# An antibody Fv against the helical face of TusA

The chemical problem posed by this site on the archaeal sulfurtransferase TusA is that greasy and charged groups lie side by side. Its helices expose leucine, isoleucine, phenylalanine and tryptophan among lysines, and the neighboring loops add more charge. A binder has to cover the nonpolar surface without stranding polar groups away from water. The structures and outcomes described here all came from computation, and no affinity was measured.

Target sequence: MEKLDVRGKVCPLPLFYAKRKISEMEPGEELEVITDDQTAKETIPKWSKIHDQEVVSIEDEDDFIRIRIRKRK

Starting Fv: VH: EVQLQESGAELVRPGTSVKMSCKAAGYTFTSYDIGWVKQRPGHGLEWIGDIYPGTGSTNYNEKFKGKATLTADTSSSTAYMQLSSLTSEDSALYYCARDDEYSTDAYDYWGQGTLVTVSA VL: DIVMTQSPASLSASVGETVTITCRASENISFMLTWYQQKQGKSPQLLVYNAGFLDEGVPSRFSGSGSGTQFSLKINSLQPEDFGSYYCQHGWDLPFTFGTGTKLEIK

Modelled complex:
């Protein structure tokens, strides 16, 4: 599983970093994104679904959000 | 350089079908979505749908389901759109465009358009 | 479907003037807003992506702004080549609808 910690980054940077990381991955690989940006909680899953990636989970923690994406294409 | 070359103008009768092409050059065809956009004189732009040639996966605007069929041939780097059951409402200029989803999330290169005229 | 409404529908301006075109979304689309320019008889061309980022080679007199439901494209010091039509498009959800368009004409 690939990991990306973008805490401290704000919109649109969490999405930009997530897209770059996913573009470097092979289909079937998973990415875990850690963010404290509430906009990213919506934009990263939305972007992933629109572009045929799998949103595995979105988990709210006290101080951050954990988003897991599986590359499909 | 990236190029999308669309097929030539079509003059067709109502009730028939037409299939237009969009030949890609200058980039890895299988790695970018190709979108299709309708433009009628005086009627802005309408999104028809898209296709990812790497898998053949498609999305359609519900308005165009049953009207448009999107396909791609990876061996010739060509995307296709077929319009069926043509009416005068289908007379329009049709563009193909490349979506750079990992960067701009926008149509960064467009074909020159295929004019379809449906005459009674 | 998300409805994208542009204002004004048409605009007359002189070379050297500054103009602003707006685009309103019927629902929150975050920053997923693109601006295209279409010159008479030509295909659309990408100007601005993700609300405020200029595409490669676009002059700095263009700027985009906004988020949520309200977006603007500003053109400082209009040049002869800037006249034509402008369209916004959202990338938030399917279908990816375009704005109603703004025609910018020379006064």
């Amino acid at each position: 599983m690939e990991k990306l910690d973008v805490r401290g980054k704000v919109c649109p940077l969490p999405l930009f970093y997530a897209k770059r990381k996913i573009s470097e991955m092979e289909p079937g690989e998973e990415l875990e994104v850690i963010t404290d940006d509430q906009t990213a909680k919506e934009t990263i899953p939305k972007w992933s679904k629109i572009h045929d990636q799998e949103v595995v989970s979105i988990e709210d923690e006290d101080d951050f959000i954990r988003i897991r994406i599986r590359k499909r294409k | 350089e990236v190029q999308l070359q669309e097929s030539g103008a079509e003059l067709v009768r109502p009730g028939t079908s037409v299939k237009m092409s969009c030949k890609a050059a200058g980039y890895t065809f299988t790695s970018y979505d190709i979108g299709w956009v309708k433009q009628r004189p005086g009627h802005g732009l309408e999104w028809i749908g898209d296709i990812y040639p790497g898998t053949g996966s498609t999305n359609y605007n519900e308005k165009f389901k049953g009207k448009a069929t999107l396909t791609a041939d990876t061996s010739s780097s060509t995307a296709y759109m077929q319009l069926s059951s043509l009416t005068s409402e289908d007379s329009a200029l049709y563009y193909c465009a490349r979506d750079d989803e990992y960067s701009t999330d926008a149509y960064d290169y467009w074909g020159q358009g295929t004019l379809v005229t449906v005459s009674a | 479907d998300i409805v994208m409404t542009q204002s004004p529908a048409s605009l007359s301006a002189s070379v050297g003037e500054t103009v602003t075109i707006t685009c309103r979304a019927s629902e929150n689309i975050s920053f997923m807003l693109t601006w295209y320019q279409q010159k008479q008889g030509k295909s659309p061309q990408l100007l601005v992506y993700n609300a405020g980022f200029l595409d490669e080679g676009v002059p700095s007199r263009f700027s985009g702004s906004g988020s949520g439901t309200q977006f603007s494209l500003k053109i400082n010091s209009l040049q002869p080549e800037d006249f034509g039509s402008y369209y916004c498009q959202h990338g938030w959800d399917l279908p990816f609808t375009f704005g109603t368009g703004t025609k910018l004409e020379i006064k």

Binder residues are marked HC or LC, for heavy or light chain, and are numbered sequentially along each chain. Unmarked residues belong to TusA. Each step was compared with the parent sequence, meaning the best design up to that point.

## CDR-H3 and the helical surface

Step 1 changed HC Tyr102 to Lys and gave a much poorer predicted binder. The tyrosine in CDR-H3 had lain against Lys19, Ile22, Ser23 and Trp47 and hydrogen-bonded to Gln53. Lysine reached only Ser23, and neighboring hydrogen bonds to Trp47 and His51 also disappeared. A flexible cation was probably an inadequate replacement for a broad ring, particularly beside Lys19.

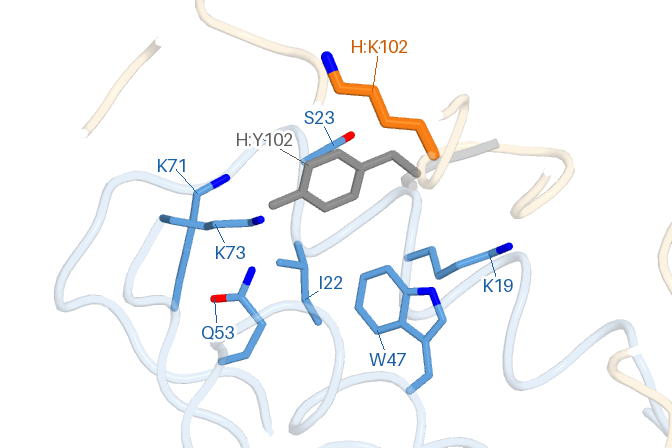
HC Tyr102 to Lys near Lys19, Ile22, Ser23 and Trp47, with the old side chain in gray, the new one in orange and target residues in blue. In every panel, a dashed line is a polar contact in that particular model; the discussion ignores those that don't recur across predictions.

In step 2, HC Tyr102 to Asn came with LC Asn50 to Glu, and predicted binding was far weaker. The new asparagine touched only Ser23. The glutamate formed a salt bridge with Lys19, but LC position 50 and LC Phe53 both lost hold of Phe16. The added ion pair evidently did not cover the losses.

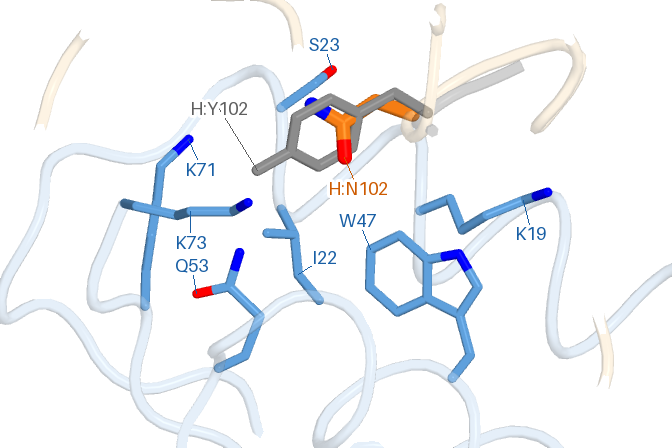
HC Tyr102 to Asn, shown with Lys19, Ile22, Trp47 and Gln53.

Step 3 tested HC Tyr102 to Asn alone, and it ranked far worse. Again only the Ser23 contact survived, and HC Asp105 lost its hydrogen bond to His51. This substitution was thus enough for a large penalty. Since a neutral residue fared badly too, the missing ring and hydroxyl were a likelier cause than charge.

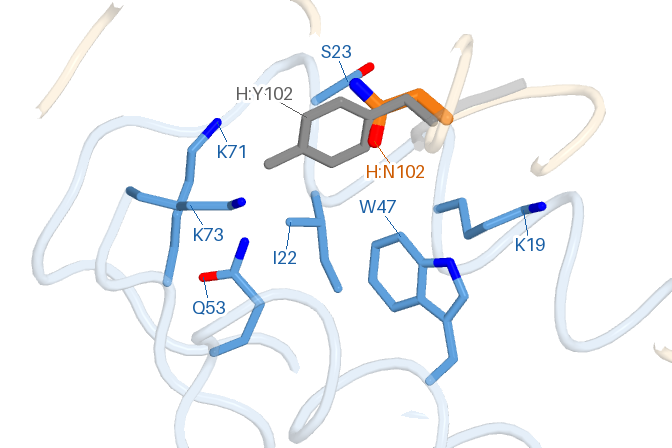
HC Tyr102 to Asn beside Ser23, Ile22 and Trp47.

Step 4 combined LC Phe31 to Arg with LC Asn50 to Trp and was computed to be highly unfavorable. The original residues had covered Cys11, Pro12, Leu15, Phe16 and Thr43 between them. The variant could not be placed reliably, so its contacts were unknown. A charge on this largely nonpolar patch, or crowding by tryptophan, might have been responsible.

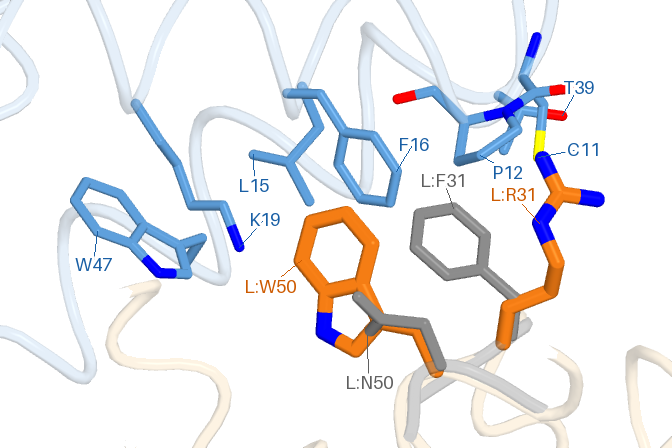
LC Phe31 to Arg and LC Asn50 to Trp, laid onto the parent's pose near Pro12, Leu15 and Phe16.

HC Thr55 to Ser joined HC Tyr102 to Asn in step 5, and the pair was predicted to destabilize the complex severely. The threonine had only grazed Lys73, and serine made no lasting contact. HC Asn102 was again confined to Ser23, while HC Glu101 lost its backbone hydrogen bond to Trp47. Removing the tyrosine could account for the result, and the starting design remained the parent sequence.

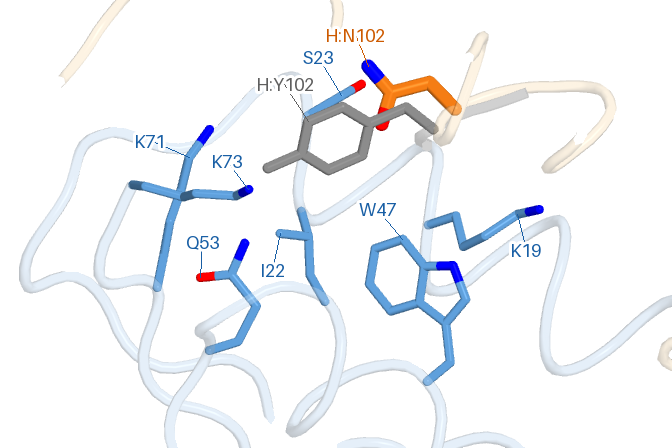
HC Tyr102 to Asn among Lys19, Ser23, Trp47 and Gln53.

Step 6 introduced HC Asp99 to Asn and HC Ser103 to Asp, and ranked better. The contacts did not explain why. HC position 99 still only brushed His51, HC position 103 kept its backbone hydrogen bond to Lys19, and two contacts elsewhere were lost. Moving a negative charge toward Lys19 may have helped, although no salt bridge appeared. Both substitutions entered the parent sequence.

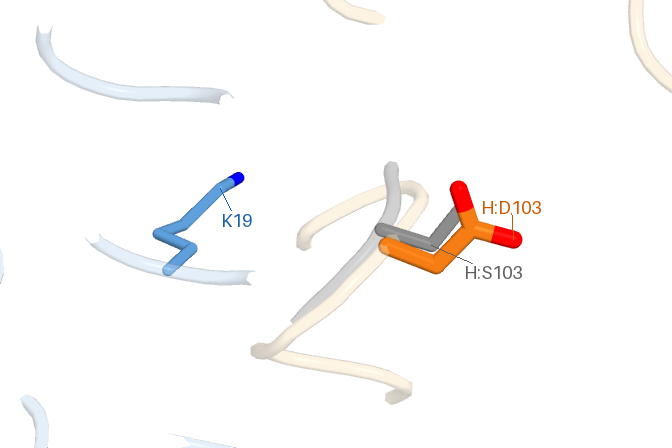
HC Ser103 to Asp beside Lys19.

With HC Asp103 to Pro and LC Met32 to Phe, step 7 was a poorer predicted binder. The phenylalanine added Trp47 to methionine's contacts with Leu15 and Thr43. However, the backbone hydrogen bond to Lys19 vanished, and HC Tyr102 left Ile22 and Ser23 while picking up Arg20. Proline may have distorted CDR-H3, or the larger LC residue may have displaced it.

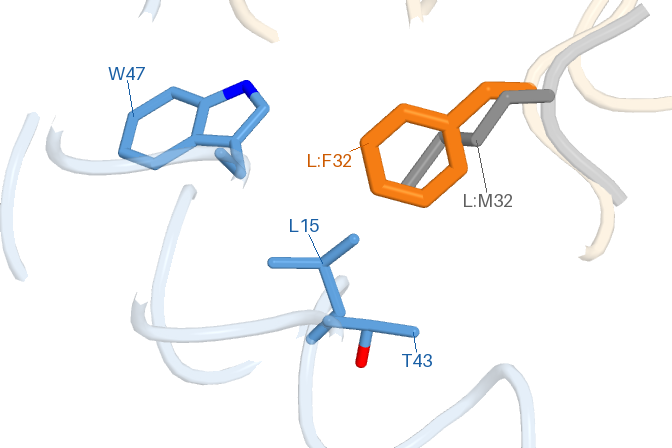
LC Met32 to Phe with Leu15, Thr43 and Trp47.

## Around Lys73 and Pro12

Predicted binding was weaker in step 8, which paired HC Tyr52 to Glu with LC Asn50 to Met. The glutamate preserved tyrosine's packing against the C-terminal Lys73 and added a salt bridge, but it also sat near Asp52, where repulsion could have offset the gain. Methionine gave up Phe16 for glancing contact with Leu15 and Lys19. HC Tyr102 also lost contacts with Lys19 and the Lys73 backbone.

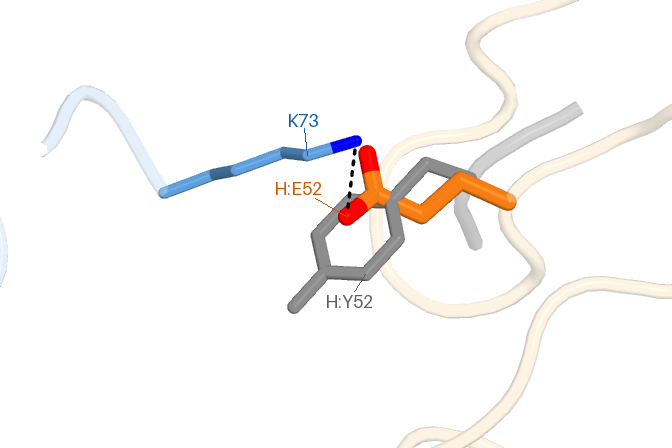
HC Tyr52 to Glu next to Lys73.

Step 9, HC Thr55 to Val with LC Phe31 to Gln, ranked worse. HC position 55 remained at the fringe of the interface. The phenylalanine had spanned Cys11, Pro12, Leu15 and Phe16, whereas glutamine held only Cys11, and LC Asn50 and LC Phe53 came away from Phe16. Putting a polar amide on this hydrophobic patch seemed the likelier cause.

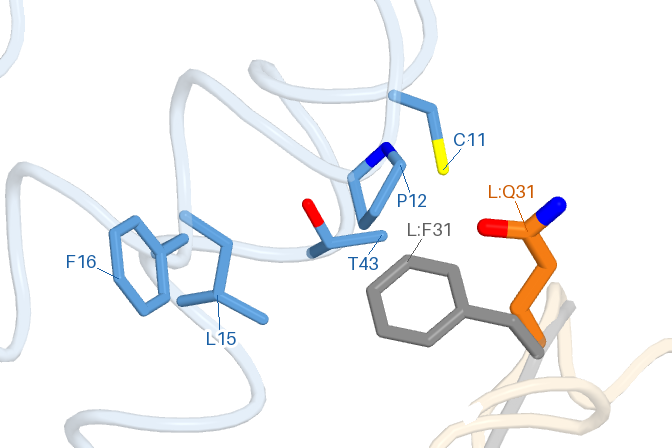
LC Phe31 to Gln facing Cys11, Pro12, Leu15 and Phe16.

Step 10 changed only HC Glu101 to Met, which was predicted to stabilize the complex. Methionine kept the backbone hydrogen bond to Trp47 and the packing on His51, and it lay against Lys73 where glutamate had formed a salt bridge. HC Asp105 also gained packing on His51. Nonpolar contact probably suited this position better than a carboxylate that had to shed water, especially as HC Asp33 already paired with Lys73. The methionine was carried forward.

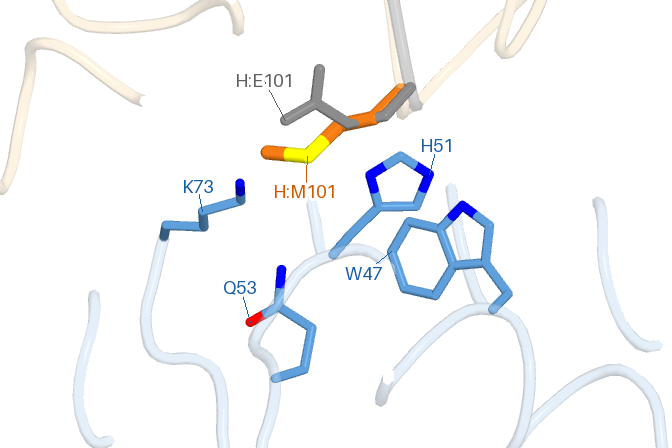
HC Glu101 to Met among Trp47, His51 and Lys73.

In step 11, HC Asp33 to Tyr and HC Met101 to Arg made a far poorer predicted binder. Tyrosine forfeited the Lys73 salt bridge and merely skimmed Ile50, His51 and Asp52. Arginine added a hydrogen bond to the His51 backbone but left Lys73, as did HC Tyr52 and HC Tyr102. Removing an acid while adding a base plausibly made the area inhospitable to lysine, though the two effects were not separated.

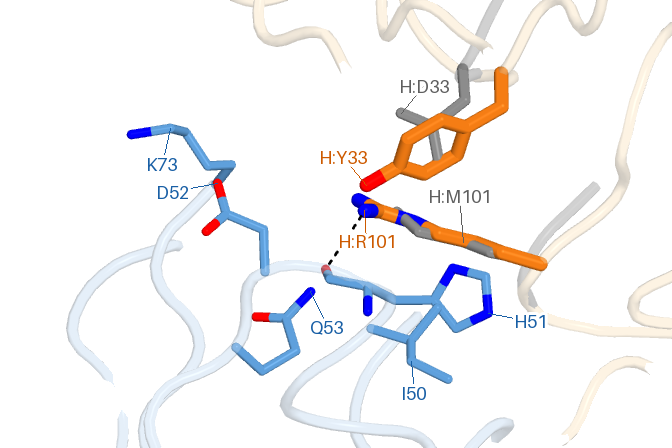
HC Met101 to Arg and HC Asp33 to Tyr near His51, Asp52 and Lys73.

## The flanks of CDR-H3 and the surrounding loops

HC Asp103 to Tyr, in step 12, left predicted binding essentially unchanged. The backbone hydrogen bond to Lys19 dwindled to a slight touch, while LC Phe53 gained contact with Pro12. Neither that bond nor the negative charge appeared essential, which cast doubt on simple explanations for steps 6 and 7. The parent sequence kept its aspartate.

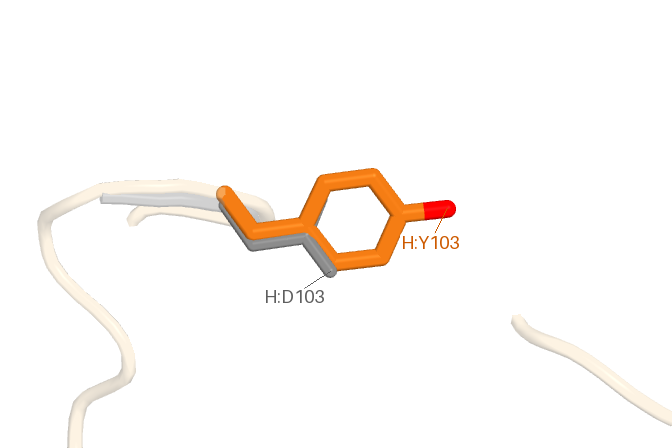
HC Asp103 to Tyr, with no target residue close enough to be drawn.

Step 13 made HC Asn99 to Phe and LC Leu94 to Ser, and ranked about level with the parent sequence. Phenylalanine settled against His51, which asparagine had hardly reached, but serine lost leucine's contact with Ile50. Nearby, HC Asp105 gained a Lys19 salt bridge and HC Ser57 lost its bond to Asp52. Gains and losses may have canceled, and neither substitution was kept.

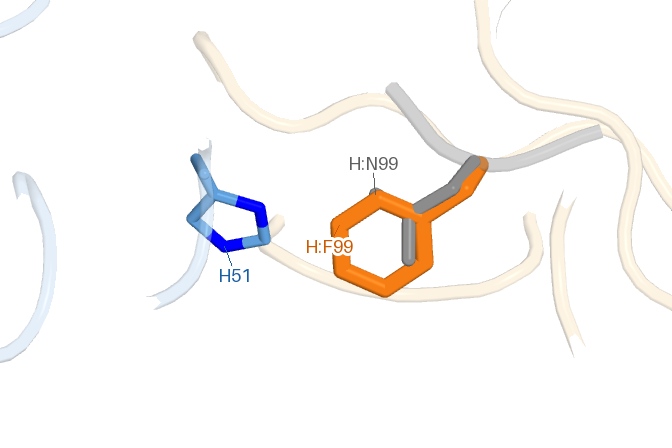
HC Asn99 to Phe beside His51.

Step 14 paired LC Phe31 to Ile with LC Leu94 to Phe and was computed to be roughly neutral. Isoleucine retained Cys11 and Pro12 but not Leu15 or Phe16, and the new phenylalanine met Ile50 as leucine had. Set beside the arginine and glutamine variants, this suggested that hydrophobicity mattered more than aromaticity at LC position 31, although each had a companion substitution. The parent sequence stayed.

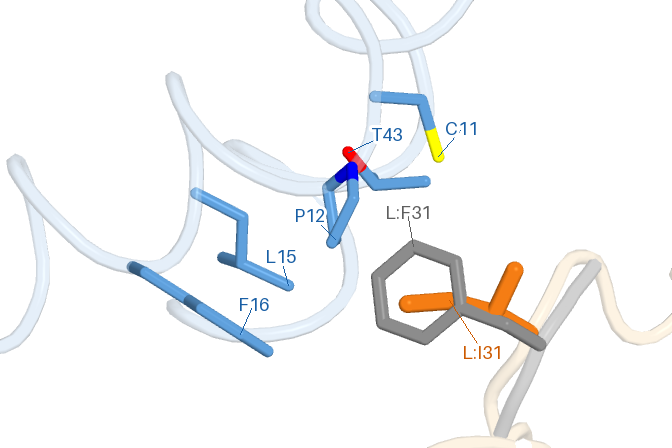
LC Phe31 to Ile with Cys11, Pro12, Leu15 and Phe16.

HC Ser57 to Gly and LC Ser30 to Tyr, combined in step 15, produced a better predicted binder. Glycine gave up the hydrogen bond to Asp52. The tyrosine in CDR-L1 lay across Thr39, Glu42 and Thr43, where serine had only grazed the threonines, and LC Phe53 gained Pro12. The wider coverage of this helix was a plausible source of the gain, though neither substitution was tested alone. Both passed into the parent sequence.

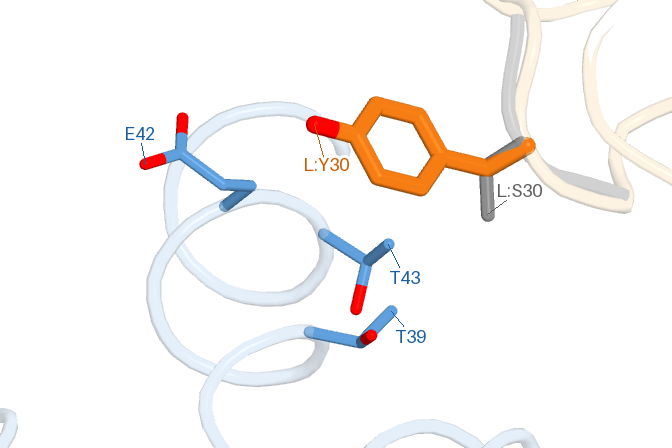
LC Ser30 to Tyr by Thr39, Glu42 and Thr43.

Step 16, HC Met101 to Gly with LC Trp92 to Tyr, was computed to be unfavorable. Glycine made backbone hydrogen bonds to Trp47 and Lys19 but had no side chain to set against His51 and Lys73. The tyrosine kept only Lys46 of the tryptophan's contacts, losing Glu42 and Thr43. Reduced packing at either position could have explained the decline.

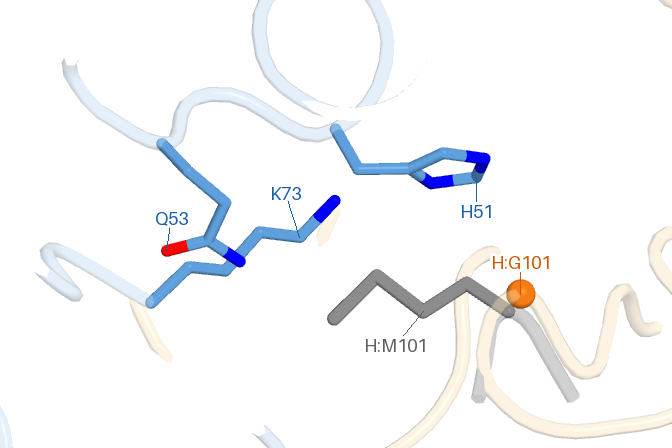
HC Met101 to Gly near His51, Gln53 and Lys73.

Step 17 changed HC Tyr52 to Gln and LC Asn50 to Ile, and predicted binding was weaker. Glutamine still lay against Lys73 and added hydrogen bonds to it and Asp52. Isoleucine touched Pro12 instead of Phe16, and HC Tyr102 lost its bond to Gln53. As in step 8, new polar contacts did not offset whatever was lost in replacing these two residues.

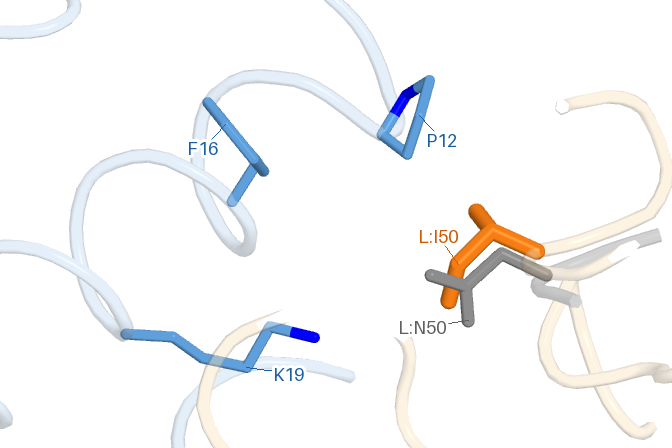
LC Asn50 to Ile with Pro12, Phe16 and Lys19.

## The interface as a whole

The best design was that of step 15, which ranked far better than the start and had a confidently modelled interface. It carried HC Ser57 to Gly, HC Asp99 to Asn, HC Glu101 to Met, HC Ser103 to Asp and LC Ser30 to Tyr.

Final Fv: VH: EVQLQESGAELVRPGTSVKMSCKAAGYTFTSYDIGWVKQRPGHGLEWIGDIYPGTGGTNYNEKFKGKATLTADTSSSTAYMQLSSLTSEDSALYYCARNDMYDTDAYDYWGQGTLVTVSA VL: DIVMTQSPASLSASVGETVTITCRASENIYFMLTWYQQKQGKSPQLLVYNAGFLDEGVPSRFSGSGSGTQFSLKINSLQPEDFGSYYCQHGWDLPFTFGTGTKLEIK

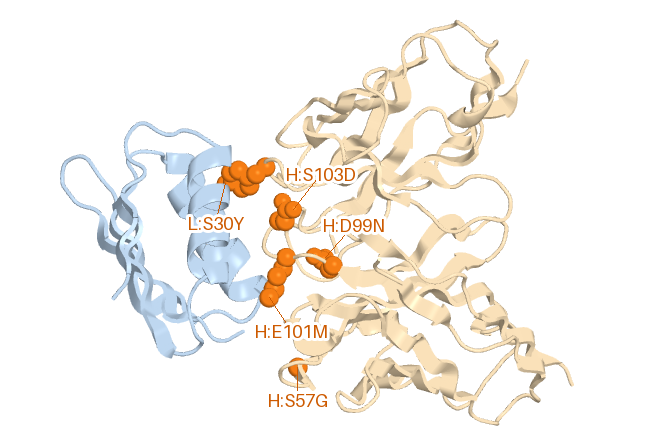
The final complex, with TusA in pale blue, the Fv in pale orange and side chains that differ from the start as orange spheres.

The predictions favored, most clearly, tyrosine at HC position 102, lying across Lys19, Ile22, Ser23 and Trp47 and bonding to Gln53. Next to it they favored methionine at HC position 101, packed against His51 and Lys73. Evidence from paired substitutions also supported HC Asp33 and HC Tyr52 around Lys73, a hydrophobic residue at LC position 31 over Cys11 and Pro12, and LC Asn50 beside Phe16. Large aromatics at LC positions 30 and 92 suited the helix running from Thr39 to Lys46. HC position 103 accepted either aspartate or tyrosine.

The predictions argued against shrinking these packing residues, putting polar or charged groups on the Pro12 patch, adding positive charge beside the target's lysines, and possibly placing proline within CDR-H3. An extra salt bridge or hydrogen bond was generally a poor trade when it came at the expense of close packing.